Fitting a nanobody to a bacterial helix-hairpin-helix domain

A surface made of short helices and a glycine-rich turn poses an awkward chemical problem. Acidic and basic side chains lie close together, there is little hydrocarbon to bury, and any polar group taken out of water needs a new partner. Here the surface belongs to a bacterial helix-hairpin-helix domain-containing protein, and the binder is a nanobody of 121 residues.

Target sequence: MNFFKTALIAAALFAQSAFAAINVNKASAEQIAEELKGVGITKATAIVAYREQNGPFKTVEELTQVKGIGLKTVEKNREEILLK

Starting nanobody: QVQLQESGGGLVQAGGSLRLSCAASGTNVSRNPNGWYRQAPGKEREFVAAITTSGRTRYADSVKGRFTISRDNAKNTVYLQMNSLKPEDTAVYYCAVPDDDDDGDYDIMYWGQGTQVTVSS

Predicted complex (target, then binder):
């Protein structure tokens, strides 16, 4: 990959990390794990399982219904989490 | 060693008010976000209200405009003021506080034993 393509990918990833948001009702476990701090693939898989079993999250704080996700995790990621 | 004690529940007529308290020890409510959750018979526990470390408040849609979460840092206590109560608000109410320990990716929540709120029609 040449320098311009590498720089563009890095800039896009940085912008996504700084201002990007992720729809936790639609995104895959891999996408959730990549975007949310403190949410690895195990917790992200649990998020997907929870929404499939219980329906879509109605509030961001409902993520705390998922084992290992509490209010600190929600507060840390607040600006990155979308429901729609 | 973290202990949470809810109080202020009881029986109230629809349209009435209750104020729930959650006295915490072994942790500082001022250093962490705090929450109220509830569980009605035969239902999953659901989110009610949260207050962030900086003092911003969040509410479930079903209680927004009727319930107010607040915190008294000097008393290490979290409150839930519940106004315009409906029979649908009948549940055991739990406060929840994260562990004070900032140890990696842990996000452990401590829960009280709950306080029963019953709203009669």
């Amino acid at each position: 990959m040449n320098f311009f393509k590498t720089a563009l990918i890095a800039a896009a990833l940085f912008a996504q990390s700084a201002f990007a948001a992720i729809n936790v009702n639609k995104a895959s476990a891999e996408q959730i794990a990549e975007e949310l701090k403190g949410v690895g693939i195990t917790k992200a898989t649990a998020i997907v399982a929870y929404r499939e079993q219980n329906g879509p999250f109605k509030t961001v704080e409902e993520l705390t219904q998922v084992k290992g996700i509490g209010l600190k995790t929600v507060e840390k990621n607040r600006e990155e989490i979308l429901l729609k | 060693q973290v202990q949470l004690q809810e109080s202020g529940g009881g029986l109230v007529q629809a349209g009435g008010s209750l104020r729930l308290s959650c006295a915490a020890s072994g942790t500082n409510v001022s250093r962490n976000p705090n929450g109220w959750y509830r569980q009605a018979p035969g239902k999953e526990r659901e989110f009610v209200a949260a207050i962030t470390t900086s003092g911003r408040t969040r509410y479930a849609d079903s209680v927004k405009g009727r319930f107010t979460i607040s915190r008294d840092n000097a008393k290490n206590t979290v409150y839930l003021q519940m106004n315009s109560l409906k029979p649908e608000d009948t549940a055991v109410y739990y406060c929840a506080v994260p562990d004070d320990d900032d140890d990696g990716d842990y996000d452990i929540m401590y829960w009280g034993q709950g306080t029963q709120v019953t709203v009669s029609s």

All structures and outcomes described here are predicted by a model, and none comes from experiment.

At the start, the binder's CDR3 loop lies over target G70 to T73, where the turn runs into a helix. CDR1 and CDR2 meet that same helix, while the framework faces target E61, T64 and Q65. Each round applies swaps chosen by a script to the baseline, the best design so far. Residues are the binder's unless marked as the target's.

Round 1. N28T alters a CDR1 residue with no lasting target contact, and P98N replaces a CDR3 proline resting against target K72. The pair is predicted to be harmless but brings no gain, so the baseline stays. N98 still rests on that lysine and T28 remains free. Elsewhere, T53 loses its hydrogen bonds to target E75, perhaps offset by new packing from A50 and T52.

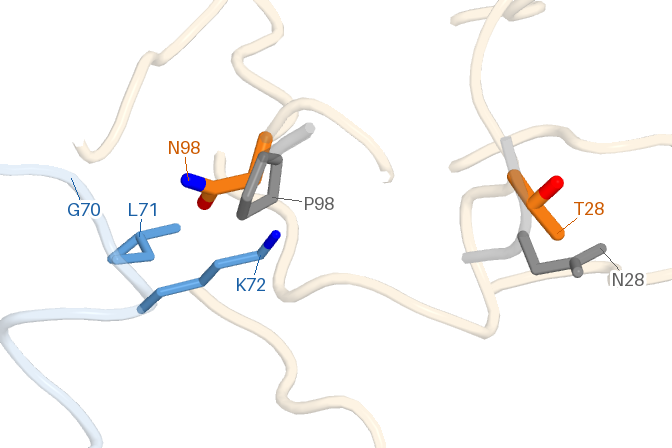
P98N and N28T with target G70, L71 and K72, showing old side chains in gray, new ones in orange and target residues in blue. The close-ups each come from a single predicted structure, whose polar contacts are dashed; a bond that most other predictions lack is treated as absent in the text.

Round 2. P33F, T53Y, P98W and D107Y put aromatic rings into all three loops. P33 lies against target L71, K72 and E75, T53 hydrogen-bonds to target E75, P98 touches target K72, and D107 bonds to the backbone of target G70, K72 and T73. The set is predicted to be severely damaging. No reliable binding arrangement emerges; crowding and lost hydrogen bonds are plausible causes.

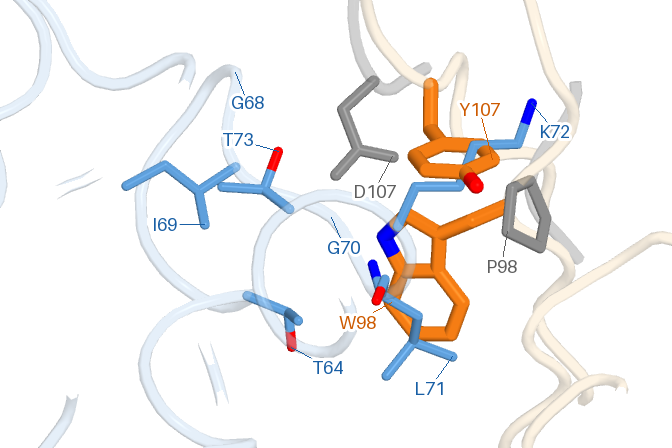
D107Y and P98W, laid onto the earlier design's pose, with target T64 and G68 to T73.

Round 3. N34M changes a CDR1 residue that grazes target L71, while I108K puts a charge at a CDR3 position with no regular target contact. Together they are predicted to impair binding. The variant cannot be placed on the target with confidence, so contacts offer no explanation.

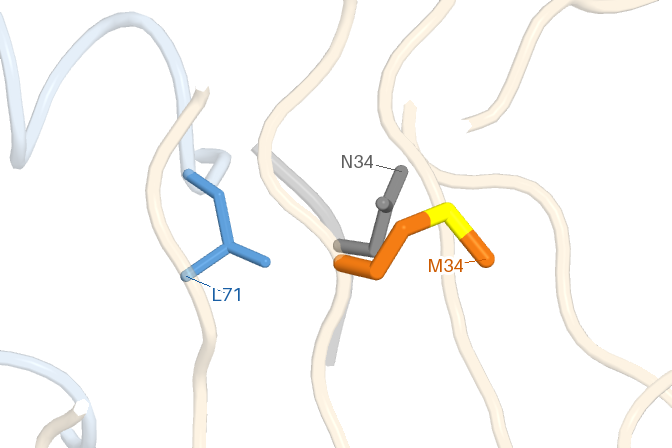
N34M beside target L71.

Round 4. P33V comes with three CDR3 swaps, D99E, D102I and D105K. P33 touches target L71, K72 and E75; the backbones of D99 and D105 bond to target K72 and K43 respectively; D102 only brushes target K72. The combination is predicted to be harmful. V33 loses the contact with target K72 and E99 hardly reaches it, although K105 keeps its backbone bond. A looser hold on that lysine, or a less acidic CDR3, may be responsible.

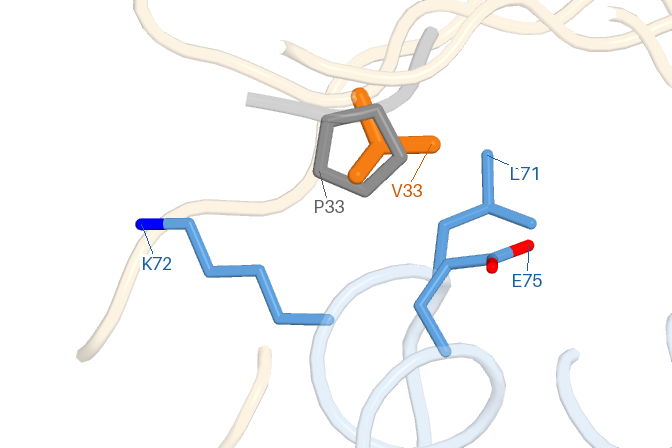
P33V with target L71, K72 and E75.

Round 5. G104D gives a carboxylate to a CDR3 position with no steady target partner. It is predicted to be tolerated, without benefit, and the baseline stands. D104 forms a salt bridge with target K76, which may only just repay the cost of drawing two charges out of water.

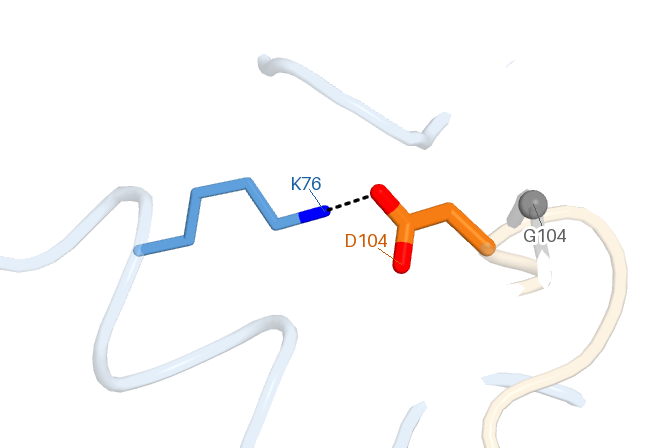
G104D with target K76.

Round 6. N28T, P98N and G104D return alongside Y106D in CDR3. Of the old residues, only P98 consistently touches the target, at K72. The four swaps are predicted to improve binding, and all enter the baseline. D106 forms a salt bridge with target K43 and lies against target G68, while N98 now hydrogen-bonds to the backbone of target L71 and K72. T28 and D104 make no lasting contact. Y106D is the only new ingredient, but it is untested alone and may cooperate with N98.

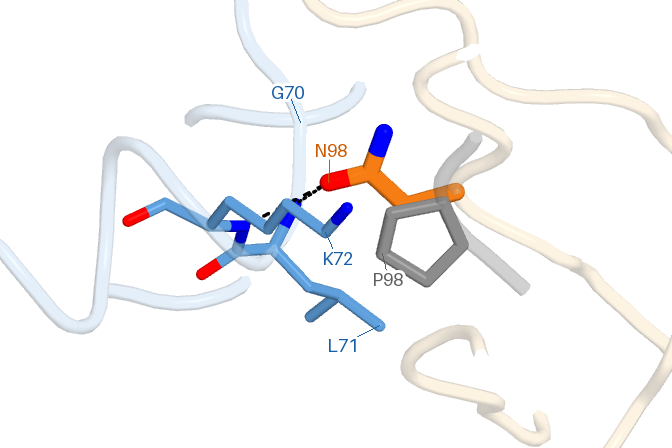
P98N with target G70, L71 and K72.

Round 7. D100Q exchanges a CDR3 aspartate, salt-bridged to target K72, for a longer, neutral amide. This is predicted to be harmful. Q100 scarcely meets the lysine, and D107 loses its backbone bond to target G68. The cost may lie in disturbing the loop rather than in losing the charge.

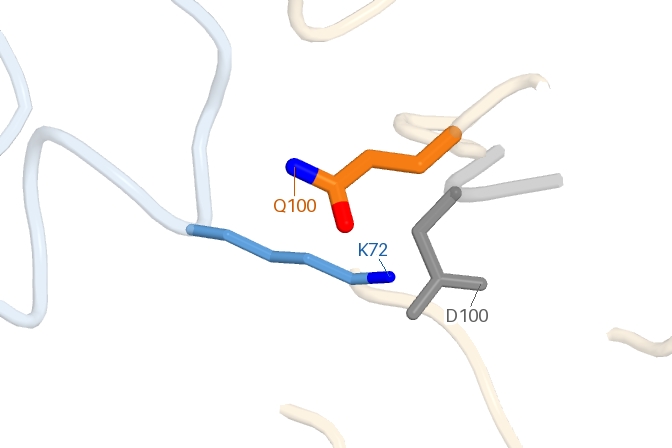
D100Q beside target K72.

Round 8. N34T, N98Y, D100Q and D107L are made together. N34 skims target L71, D100 pairs with target K72, and N98 and D107 share the hydrogen bonds to the target backbone around the turn. Binding is predicted to be greatly impaired, and the complex has no dependable geometry. A leucine side chain cannot hydrogen-bond and tyrosine may be too bulky, but no single swap can be blamed.

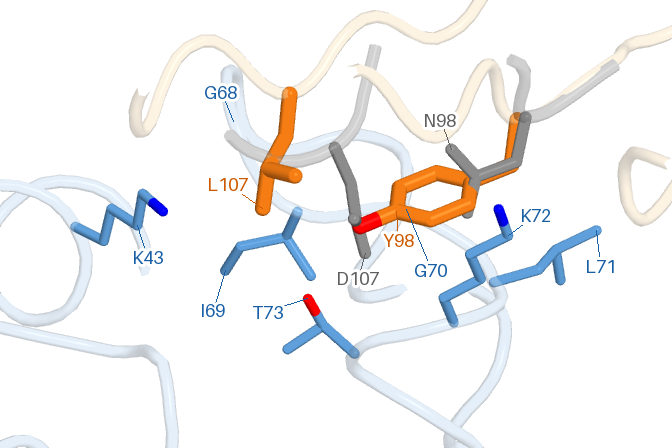
D107L and N98Y, laid onto the earlier design's pose, with target K43 and G68 to T73.

Round 9. P33W enlarges the proline lying on target L71 and K72, and D105Y replaces an aspartate whose backbone bonds to target K43. The pair is predicted to be damaging. Those contacts survive and W33 also reaches target E75, but framework R45 loses its hydrogen bonds to target Q65 and F47 leaves target T59. Added bulk in the loops may shift the framework.

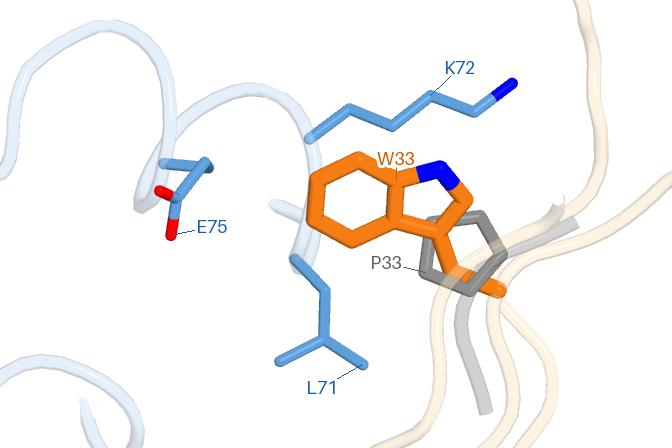
P33W with target L71, K72 and E75.

Round 10. D100N turns the aspartate paired with target K72 into an amide of nearly the same shape. The swap is predicted to be advantageous and is carried forward. N100 only grazes the lysine, which gains a hydrogen bond with N32 of CDR1. The salt bridge therefore seems dispensable, and glutamine's extra length is a likelier explanation for round 7.

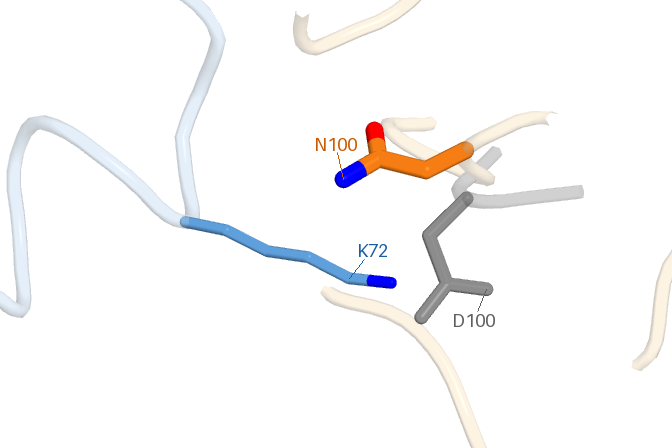
D100N beside target K72.

Round 11. N32E puts an acid in place of the asparagine that now bonds to target K72. It is predicted to impair binding. E32 does form a salt bridge with the lysine, but M109 in CDR3 loses contact with target T64. The ion pair may not cover the cost of desolvating and accommodating a longer, charged side chain.

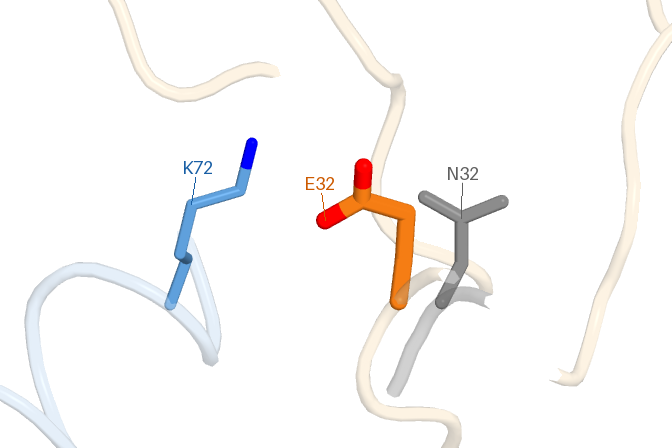
N32E beside target K72.

Round 12. R58L removes a CDR2 arginine that pairs with target E75 and lies against the like-charged target R78. N98S shortens the residue bonded to the backbone of target L71 and K72. The result is predicted to be harmful. S98 retains both bonds, whereas L58 makes only glancing contact with target E61 and R78. That points toward the lost arginine, though neither swap is isolated.

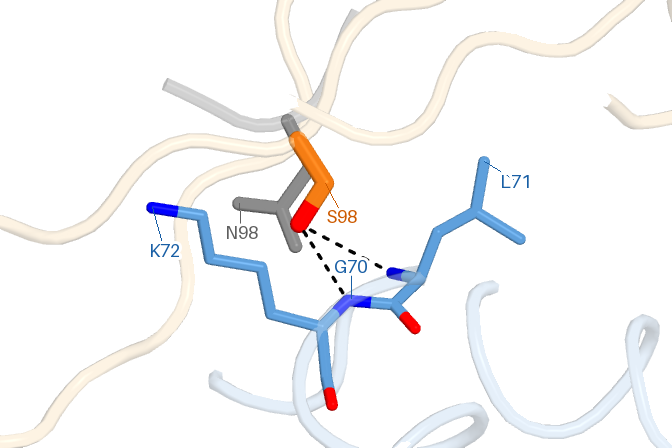
N98S with target G70, L71 and K72.

Round 13. G35P replaces a CDR1 glycine that lightly touches target L71. This one swap is predicted to be highly damaging, leaving no trustworthy placement on the target. Proline restricts the backbone and removes its amide hydrogen, so the nanobody's own structure may suffer.

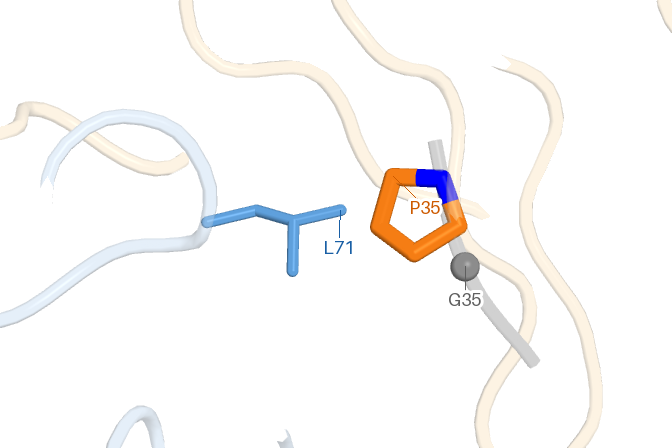
G35P beside target L71.

Round 14. N34M reappears, now with S54D in CDR2. N34 just brushes target L71, and S54 has no steady target partner. Predicted to be helpful, both swaps join the baseline. The contacts are unchanged and do not explain the gain. In hindsight I108K becomes the likelier culprit in round 3, although the surrounding sequence differs.

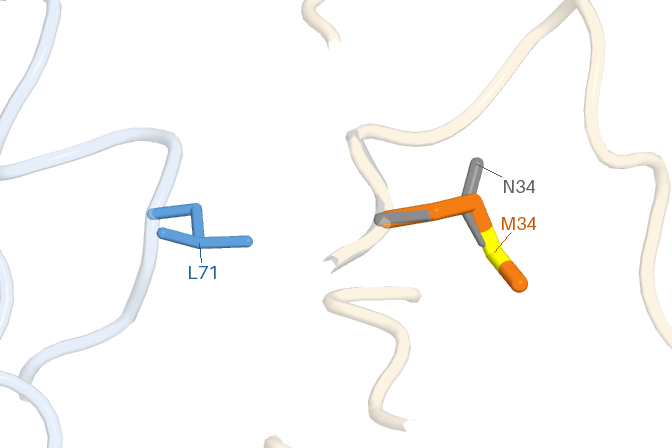
N34M beside target L71.

Round 15. R58L is paired with D107E. R58 contacts target E75 and R78, while D107 bonds to the backbone of target G68, G70 and T73 and to that threonine's hydroxyl. The pair is predicted to impair binding severely. No convincing complex is found, perhaps because two separate attachment points are disturbed at once.

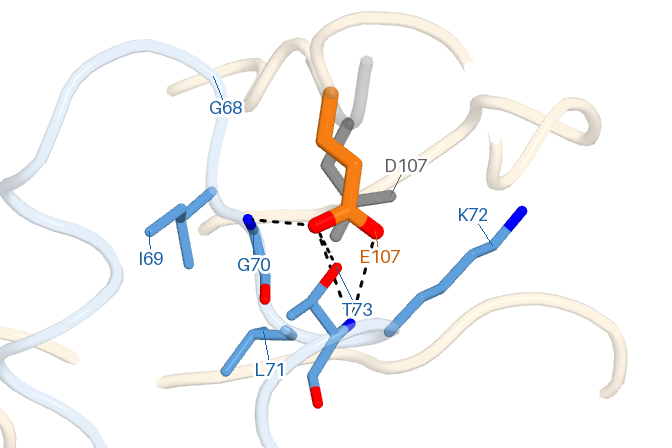
D107E with target G68 to T73.

Round 16. T52D and R56Q in CDR2 accompany D106E and D107N. T52 rests on target E75, which R56 grazes; D106 pairs with target K43, and D107 holds the turn. The set is predicted to be very harmful. D52 brings a like charge up to target E75, Q56 and E106 have no lasting contact, and N107 loses the bonds to the target backbone. Several of these changes could contribute.

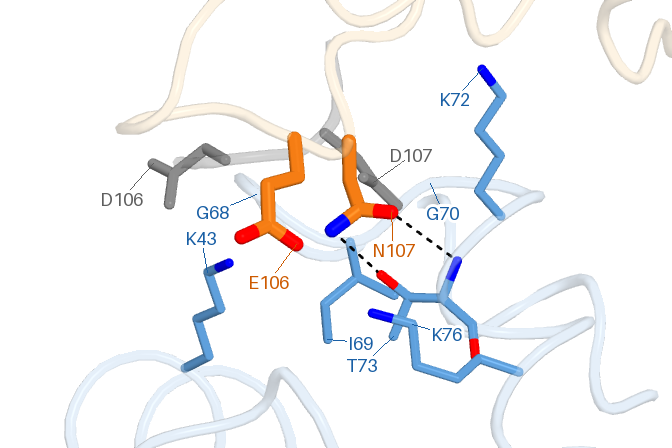
D107N and D106E with target residues including K43, G68, G70 and T73.

Round 17. D107N alone neutralizes the aspartate bonded to target G68, G70 and T73. It is predicted to be strongly damaging. N107 still hydrogen-bonds to all three, but no longer to the threonine's backbone. Meanwhile D106 loses target K43 and G68, and N32 loses target K72. The first backbone NH groups of a helix suit a negative charge, so the carboxylate probably anchors the loop and positions its neighbors.

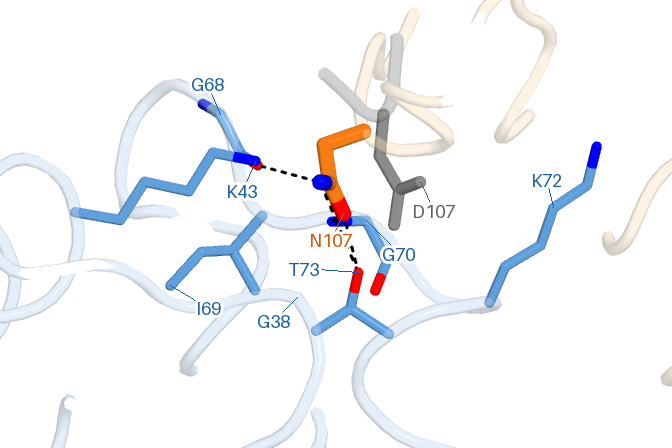
D107N with target residues including K43, G68, G70, K72 and T73.

Round 18. R58H and D107E change the arginine paired with target E75 and the aspartate at the turn. Binding is predicted to be impaired. H58 touches target R78 but forms no salt bridge, while E107 keeps the aspartate's hydrogen bonds with altered packing. The loss is smaller than in round 15, suggesting that, alongside E107, histidine replaces arginine better than leucine does.

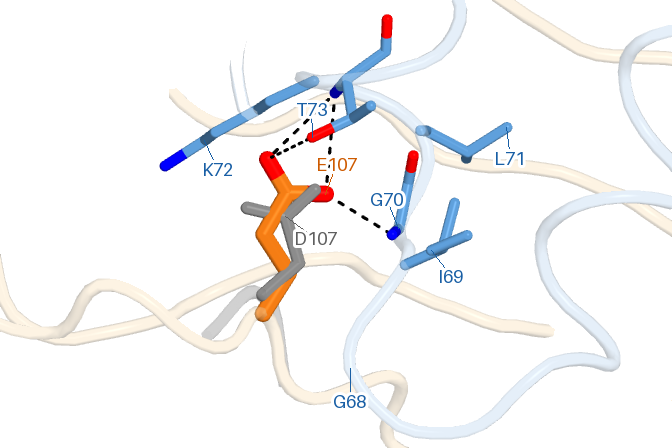
D107E with target G68 to T73.

The best design is the baseline set in round 14, carrying N28T, N34M, S54D, P98N, D100N, G104D and Y106D. Together these swaps are predicted to improve binding greatly over the start, and the interface is modelled with confidence.

Final nanobody: QVQLQESGGGLVQAGGSLRLSCAASGTTVSRNPMGWYRQAPGKEREFVAAITTDGRTRYADSVKGRFTISRDNAKNTVYLQMNSLKPEDTAVYYCAVNDNDDDDDDDIMYWGQGTQVTVSS

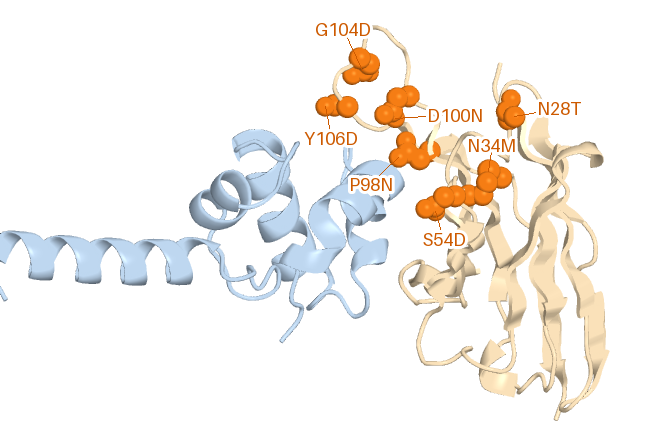
The final complex, with the target in pale blue, the binder in pale orange and side chains that differ from the start as orange spheres.

The predictions favor, above all, short polar side chains where the target's turn enters its helix. Aspartate at 107 is the clearest requirement: even asparagine is a poor substitute, and every variant lacking it fares worse. Beside it, the favored design uses N98 to bond to the backbone of target L71 and K72, and D106 to pair with target K43. Near the side chain of target K72, neutral asparagines at 32 and 100 are preferred to the acids compared with them, so an available salt bridge is not always worth making.

Around this core, the models support keeping R58 and an uncharged T52 at target E75, and compact P33 against target L71 and K72, although that evidence comes from combined swaps. M109 and framework Y37, R45 and F47 complete much of the interface, but their alternatives are untested. The predictions argue against proline at 35, glutamine at 100, loading the contact loops with aromatic rings and, most firmly, removing the charge at 107.